# Mutating a nanobody against thioredoxin

The target is a bacterial thioredoxin, a small redox protein.

Target sequence: MNKNTTYTVLTDANFQQEVLEYPGPVLVAFGADWCGTCRIIEPILERLEAEYKGRIKFGKLDVYHNERTAEAYAMAKLPTLIFFKDGQVMDHIIGVASEKVIAAKLRSLL

Starting nanobody: QVQLVESGGGLVQAGGSLRLSCAASGYTSSLKEMGWYRQAPGKERELVAGIVIENGETYYADSVKGRFTISRDNAKNTVYLQMNSLKPEDTAVYYCAARSEGRGIKFYWGQGTQVTVSS

Predicted starting complex, target first:
């Protein structure tokens, strides 16, 4: 998995604390190292993380290594983006989407 | 269930070329991507190249861009890795990998084929 130090690396062990108990907006990217479609959105998410730094928390979860969380959110397709605010799911995107679509949903969390 | 069988590995001198093949069999209609990973002794398995089945988009590790080309024969559910300008650093066991989607996300690996590049 790409080790982008600006993203929170989410696991089955820390998801509750880092996402569900986090006060404010979080974008969680569900993916895997060996997921070509995930790599398509990766540069988009890097640009958006930089733009929304300090306003929206970004996290990554590898579904291959974190089966409990992947099952809890019924992960059946990658990539999947889930938009949280104050621990509640506000929106999601299943599959590849444009930067414009992702950015619009990020703005709706602010 | 999906089975992956690699072939084409071997010994080659630096600067040479090899072509790897990976044939997929079994329940292949659910596959969304196929690709190649490699693992050198004492190192973690790393991505080399992949191809998205639906649209043919390809992606590569930075270390192989411009030297390796992944391609796919749709009719045979086979992917190929053309490896040119090989370096000793490319020495590894190369694994075919595939990912499926549906009622869950599943990952499949082949047995691996050894590529050894001598200086």
């Amino acid at each position: 998995m790409n080790k982008n130090t600006t993203y929170t690396v989410l696991t089955d062990a820390n998801f509750q604390q880092e996402v569900l108990e986090y006060p404010g907006p979080v974008l969680v990217a569900f993916g895997a190292d060996w997921c070509g479609t995930c790599r398509i959105i990766e540069p988009i998410l890097e640009r958006l993380e930089a733009e929304y730094k300090g306003r929206i928390k970004f996290g990554k979860l590898d579904v291959y290594h974190n089966e409990r969380t992947a099952e809890a959110y019924a992960m059946a397709k990658l990539p999947t983006l889930i938009f949280f605010k104050d621990g509640q799911v506000m929106d999601h995107i299943i599959g590849v989407a444009s930067e414009k679509v992702i950015a619009a949903k990020l703005r709706s969390l602010l | 269930q999906v089975q992956l069988v690699e072939s084409g590995g071997g010994l080659v001198q630096a600067g040479g070329s090899l072509r790897l093949s990976c044939a997929a069999s079994g329940y292949t209609s659910s596959l969304k991507e196929m690709g190649w990973y490699r693992q050198a002794p004492g190192k973690e398995r790393e991505l080399v190249a992949g191809i998205v089945i639906e649209n043919g988009e390809t992606y590569y590790a930075d270390s192989v861009k411009g030297r390796f080309t992944i391609s796919r024969d749709n009719a045979k559910n086979t992917v190929y890795l053309q490896m040119n300008s090989l370096k000793p650093e490319d020495t590894a066991v190369y694994y075919c990998a595939a990912r499926s989607e549906g009622r869950g996300i599943k990952f499949y690996w082949g047995q691996g084929t050894q590529v050894t590049v001598s200086s």

The site spans target loop residues A32–C35, V63, Y64 and A74–L78, plus helical G36, T37, R39 and E71. Numbering runs sequentially along each chain, without an antibody scheme. All structures and binding effects here are computed, not measured. Each nanobody mutant is built on and compared with the reference, the best design so far.

## G104R

Q: What does arginine in place of this CDR3 glycine do?

A: G104R is predicted to boost binding and is kept. The starting nanobody has no reliable placement, whereas R104 lies against target E71 and A74, forming a salt bridge with E71. That charge pairing may anchor the loop.

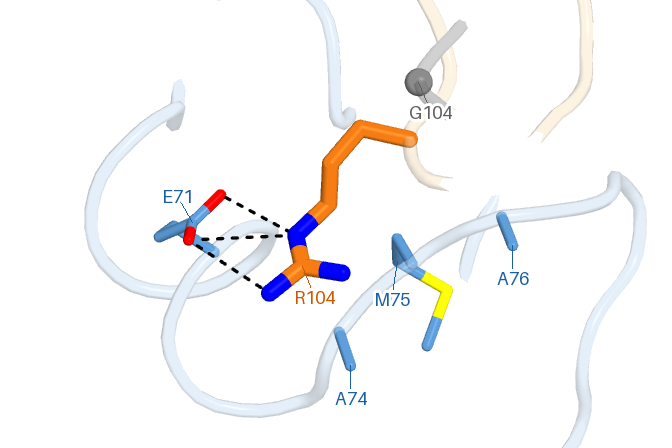
G104R is shown with the old residue gray, the new orange, and target E71, A74, M75 and A76 blue. Only one of the repeated predictions is pictured each time, with dashes for its possible hydrogen bonds; some don't hold up in repeat predictions, and the text doesn't count them.

## I105V

Q: Does trimming the next CDR3 residue matter?

A: Predicted affinity rises with I105V, which joins the reference. Valine retains the backbone hydrogen bond to target M75 and the packing against A76, K77 and L78, giving up only the packing against M75. The shorter branch may fit more comfortably.

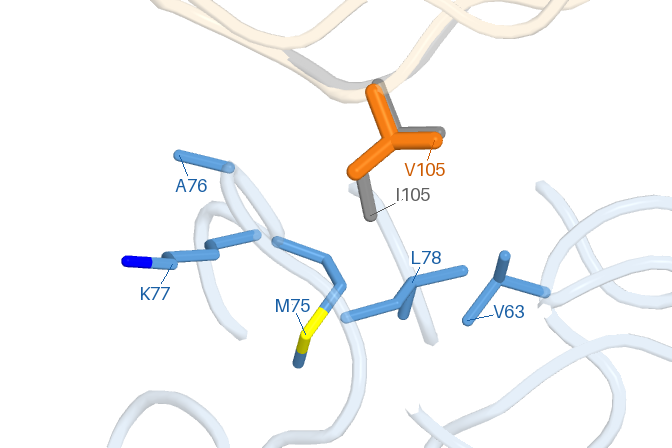
I105V is shown with target V63, M75, A76, K77 and L78.

## E101Q+F107M

Q: What if CDR3 gives up a charge and a ring?

A: E101Q+F107M sharply reduces predicted binding and is dropped. In the reference, E101 contacts target K77 and hydrogen-bonds to the L78 backbone, while F107 nestles among target A32, W34, V63 and Y64. The mutant cannot be placed reliably, and either mutation could be responsible.

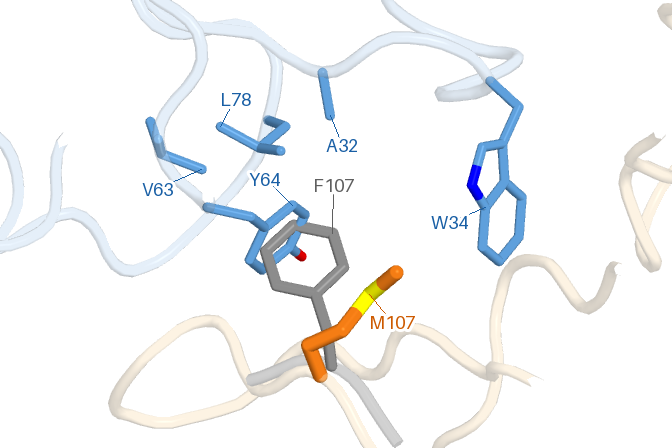
F107M is shown with target A32, W34, V63, Y64 and L78.

## R99F

Q: How does phenylalanine compare with this CDR3 arginine?

A: Predicted binding is essentially unchanged by R99F, so arginine stays. Contact with target W34 gives way to contact with C35, apparently an even trade.

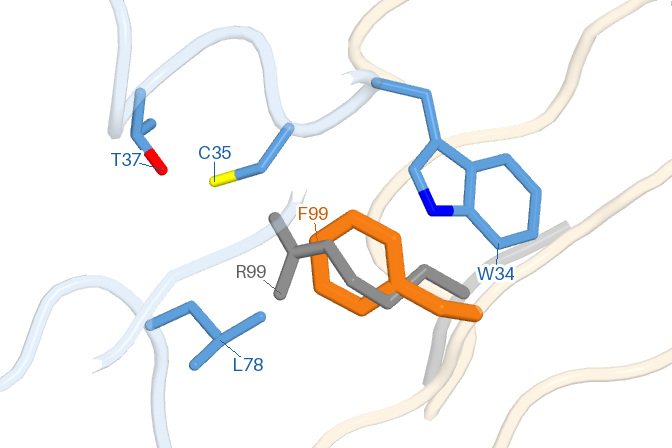
R99F is shown with target W34, C35, T37 and L78.

## V52I

Q: What does an extra carbon do in CDR2?

A: V52I scores about level with the reference and is not adopted. Valine only grazes target G36 and isoleucine rests against it, but the closer contact brings no clear predicted benefit.

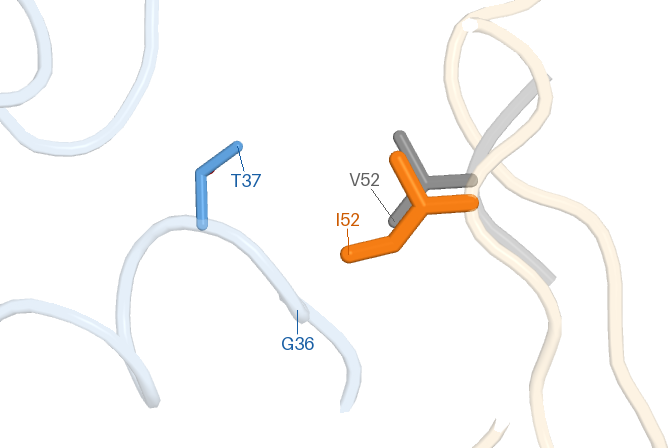
V52I is shown with target G36 and T37.

## V105F+F107W

Q: What happens when two hydrophobic CDR3 residues grow?

A: The modelled interaction gets much weaker with V105F+F107W, which is discarded. V105 had fitted along target M75–L78, and F107 among target A32, W34, V63 and Y64. No dependable pose remains, perhaps because one or both larger side chains overcrowd the site.

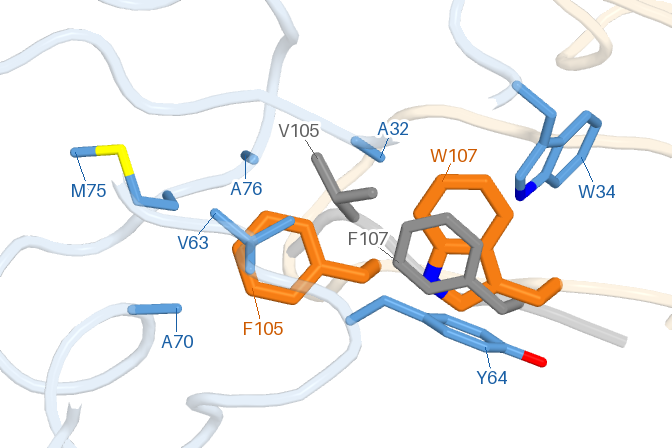
V105F+F107W is shown with target A32, W34, V63, Y64, A70, M75 and A76.

## G102L

Q: How does leucine fare at this CDR3 glycine?

A: G102L is predicted to diminish binding greatly, so glycine stays. G102 only brushes target A76, so contacts do not explain why the mutant's placement becomes uncertain. The loop may need a backbone shape that glycine adopts more easily.

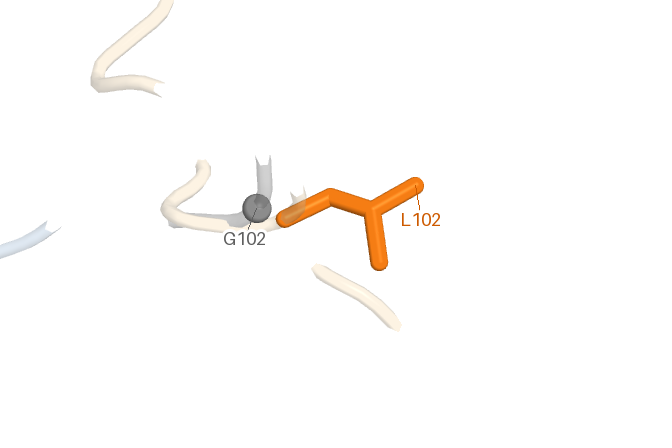
G102L is shown with no target residue near enough to draw.

## Y59F+V105T

Q: What if CDR2 loses a hydroxyl while CDR3 gains one?

A: Y59F+V105T scores far below the reference and is set aside. Y59 had leaned on target G36 and R39, and V105 on target A76–L78, but the mutant has no convincing pose. Phenylalanine lacks tyrosine's hydrogen-bonding group, and threonine brings polarity to a packing position; either could matter.

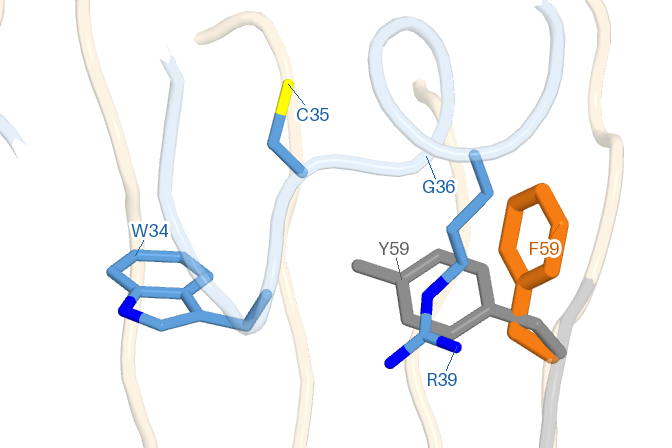
Y59F is overlaid on the reference pose with target W34, C35, G36 and R39.

## K32A+A97P

Q: What follows from alanine in CDR1 and proline in CDR3?

A: Predicted binding is improved by K32A+A97P, and both carry forward. Nanobody position 32 makes no persistent target contact before or after, and position 97 meets target W34 either way. Elsewhere, V52 settles against target G36, and G102 gains a backbone hydrogen bond with target A76. Proline may stiffen the base of CDR3, but its effect cannot be separated from removing the lysine.

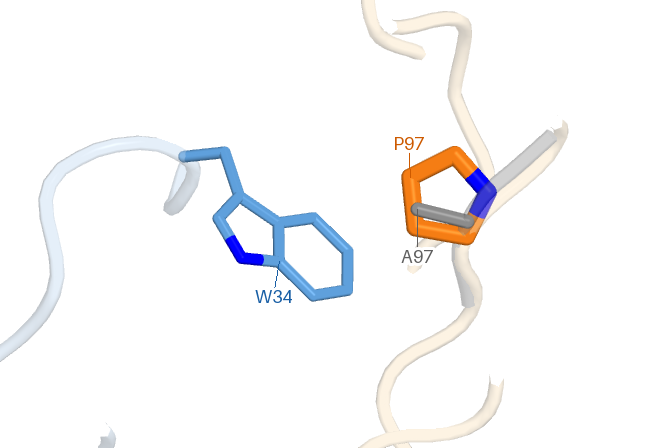
A97P is shown with target W34.

## V105A

Q: What does shortening position 105 further do?

A: Predicted affinity falls steeply with V105A, so valine remains. Valine had packed along target A76–L78 and bonded to the M75 backbone; alanine yields no trustworthy pose. Since alanine has the same backbone groups, side-chain packing probably holds this CDR3 segment in place.

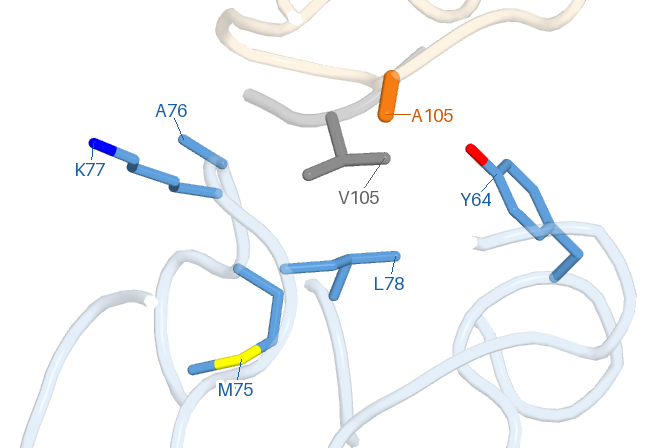
V105A is shown with target Y64, M75, A76, K77 and L78.

## F107V

Q: How does a small branched residue compare with this CDR3 ring?

A: F107V greatly weakens the modelled interaction and is dropped. Valine reaches target W34 and Y64 but no longer A32 or V63. R104 also loses its packing on target E71 and A74, and framework W109 its hydrogen bond to target Y64. New contacts from nanobody E33 and Y59 to target W34 do not compensate, suggesting that the ring seats the wider interface.

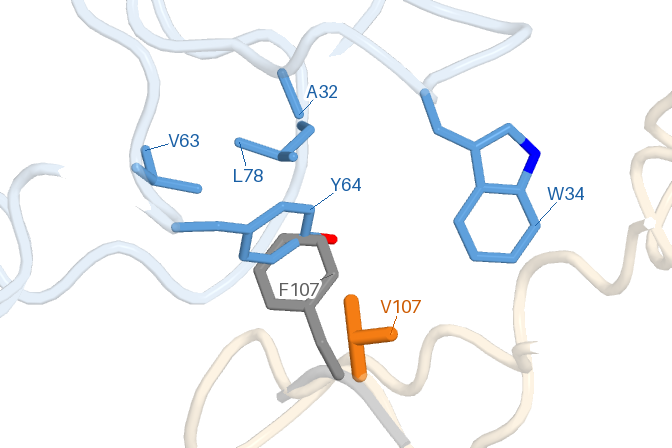
F107V is shown with target A32, W34, V63, Y64 and L78.

## R104G+F107A

Q: What if position 104 reverts and 107 becomes alanine?

A: R104G+F107A scores far below the reference, which stands. G104 loses the salt bridge to target E71 and merely skims M75 and A76. A107 misses target A32 and V63, and W109 again loses its hydrogen bond. These losses seem to outweigh a new salt bridge from nanobody E54 to target K77 and V105's new contact with target Y64.

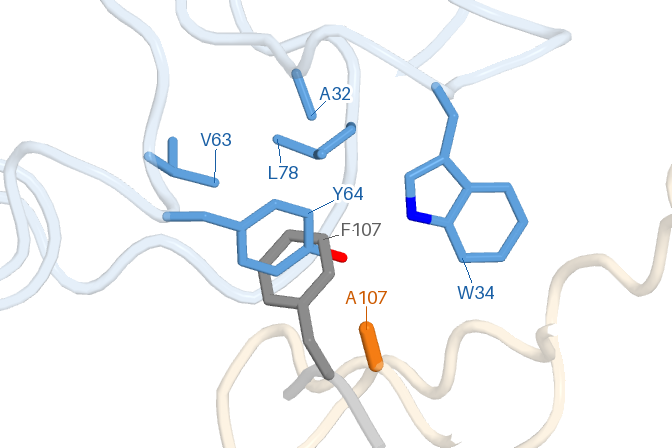
F107A is shown with target A32, W34, V63, Y64 and L78.

## E33V+Y59L

Q: How do aliphatic residues fare at these CDR1 and CDR2 positions?

A: Predicted binding is heavily reduced by E33V+Y59L, and neither is kept. E33 had touched target C35 and hydrogen-bonded to the G36 backbone, while Y59 lay against target G36 and R39. The mutant lacks a reliable pose, possibly because this patch needs a polar partner, a ring, or both.

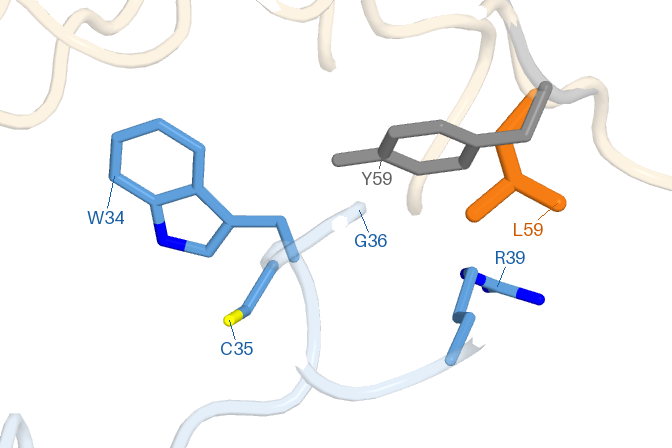
Y59L is overlaid on the reference pose with target W34, C35, G36 and R39.

## R104Y+F107I

Q: What if CDR3 gains a ring at 104 and loses one at 107?

A: R104Y+F107I is predicted to diminish binding severely and is discarded. Tyrosine forfeits the salt bridge to target E71 and finds no lasting partner, while isoleucine reaches only target W34 and Y64. V105 also loses its backbone bond to target M75. Gains elsewhere, including nanobody E54 pairing with target K77, appear insufficient.

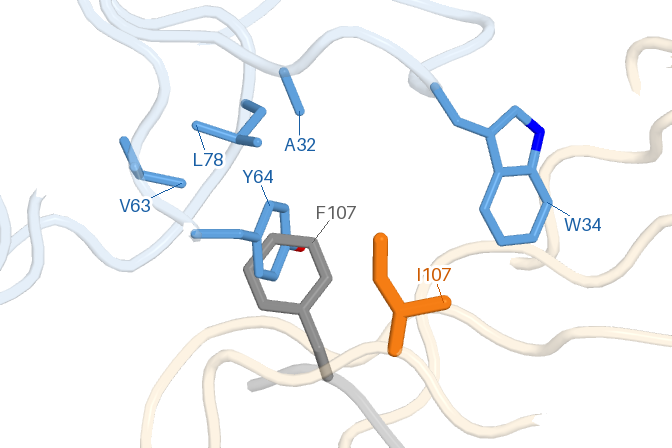
F107I is shown with target A32, W34, V63, Y64 and L78.

## V52I+E57D

Q: What does isoleucine at 52 do alongside a shorter CDR2 acid?

A: The modelled interaction gets stronger with V52I+E57D, which becomes the reference. I52 extends its packing from target G36 to T37, D57 loses glutamate's faint touch on target I40, and E33 gains contact with target W34. V52I alone was neutral on an earlier reference, so the gain may depend on E57D, the intervening K32A+A97P, or both.

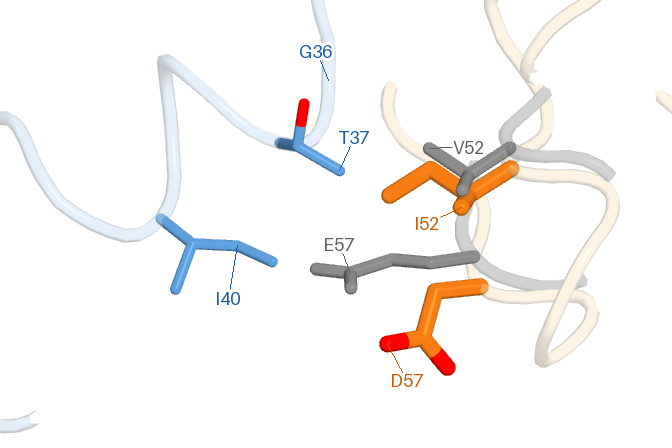
V52I+E57D is shown with target G36, T37 and I40.

## E101F

Q: How does an aromatic residue compare with this CDR3 glutamate?

A: Predicted affinity falls sharply with E101F, so glutamate stays. E101 lies along target K77 and hydrogen-bonds to the L78 backbone. Phenylalanine's side chain can neither make that bond nor complement lysine's charge, which may explain why no credible pose emerges.

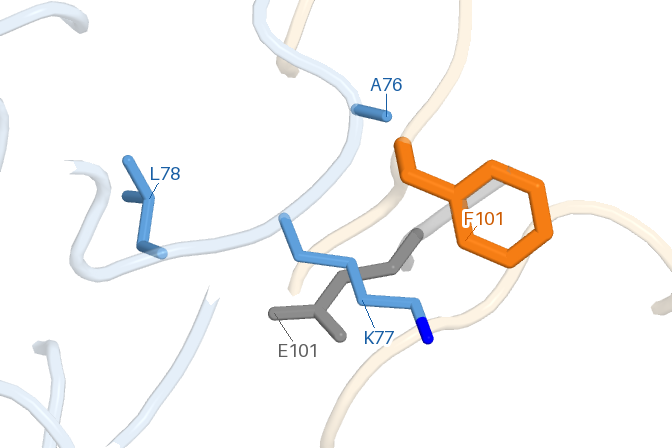
E101F is shown with target A76, K77 and L78.

## What this target wants

The best design carries K32A+V52I+E57D+A97P+G104R+I105V. Its predicted binding is far better than the starting nanobody's, with moderate confidence in the modelled interface.

Final sequence: QVQLVESGGGLVQAGGSLRLSCAASGYTSSLAEMGWYRQAPGKERELVAGIIIENGDTYYADSVKGRFTISRDNAKNTVYLQMNSLKPEDTAVYYCPARSEGRRVKFYWGQGTQVTVSS

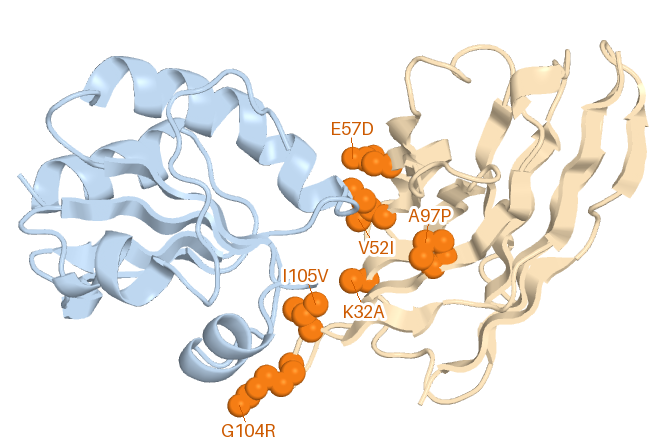
The final complex shows thioredoxin in pale blue and the nanobody in pale orange, with side chains that differ from the start as orange spheres.

The predictions favor a CDR3 that follows target A74–L78 closely. They favor arginine at 104 to pair with target E71, glutamate at 101 for target K77 and L78, and glycine at 102 and a compact, hydrophobic valine at 105 where the two backbones hydrogen-bond. Phenylalanine is preferred at 107, spanning target A32, W34, V63 and Y64.

Nanobody E33, framework Y37, P97 and R99 also surround target W34, and W109 bonds to target Y64. Nanobody E33 and Y59 offer hydrogen bonds to the target G36 backbone, while hydrophobic I52 covers target G36 and T37.

Single mutations argue against alanine at 105, valine at 107, and bulky hydrophobic residues at 101 or 102. The predictions also disfavor enlarging 105 and 107 or stripping polar groups from 33 and 59, though that evidence comes only from paired mutations.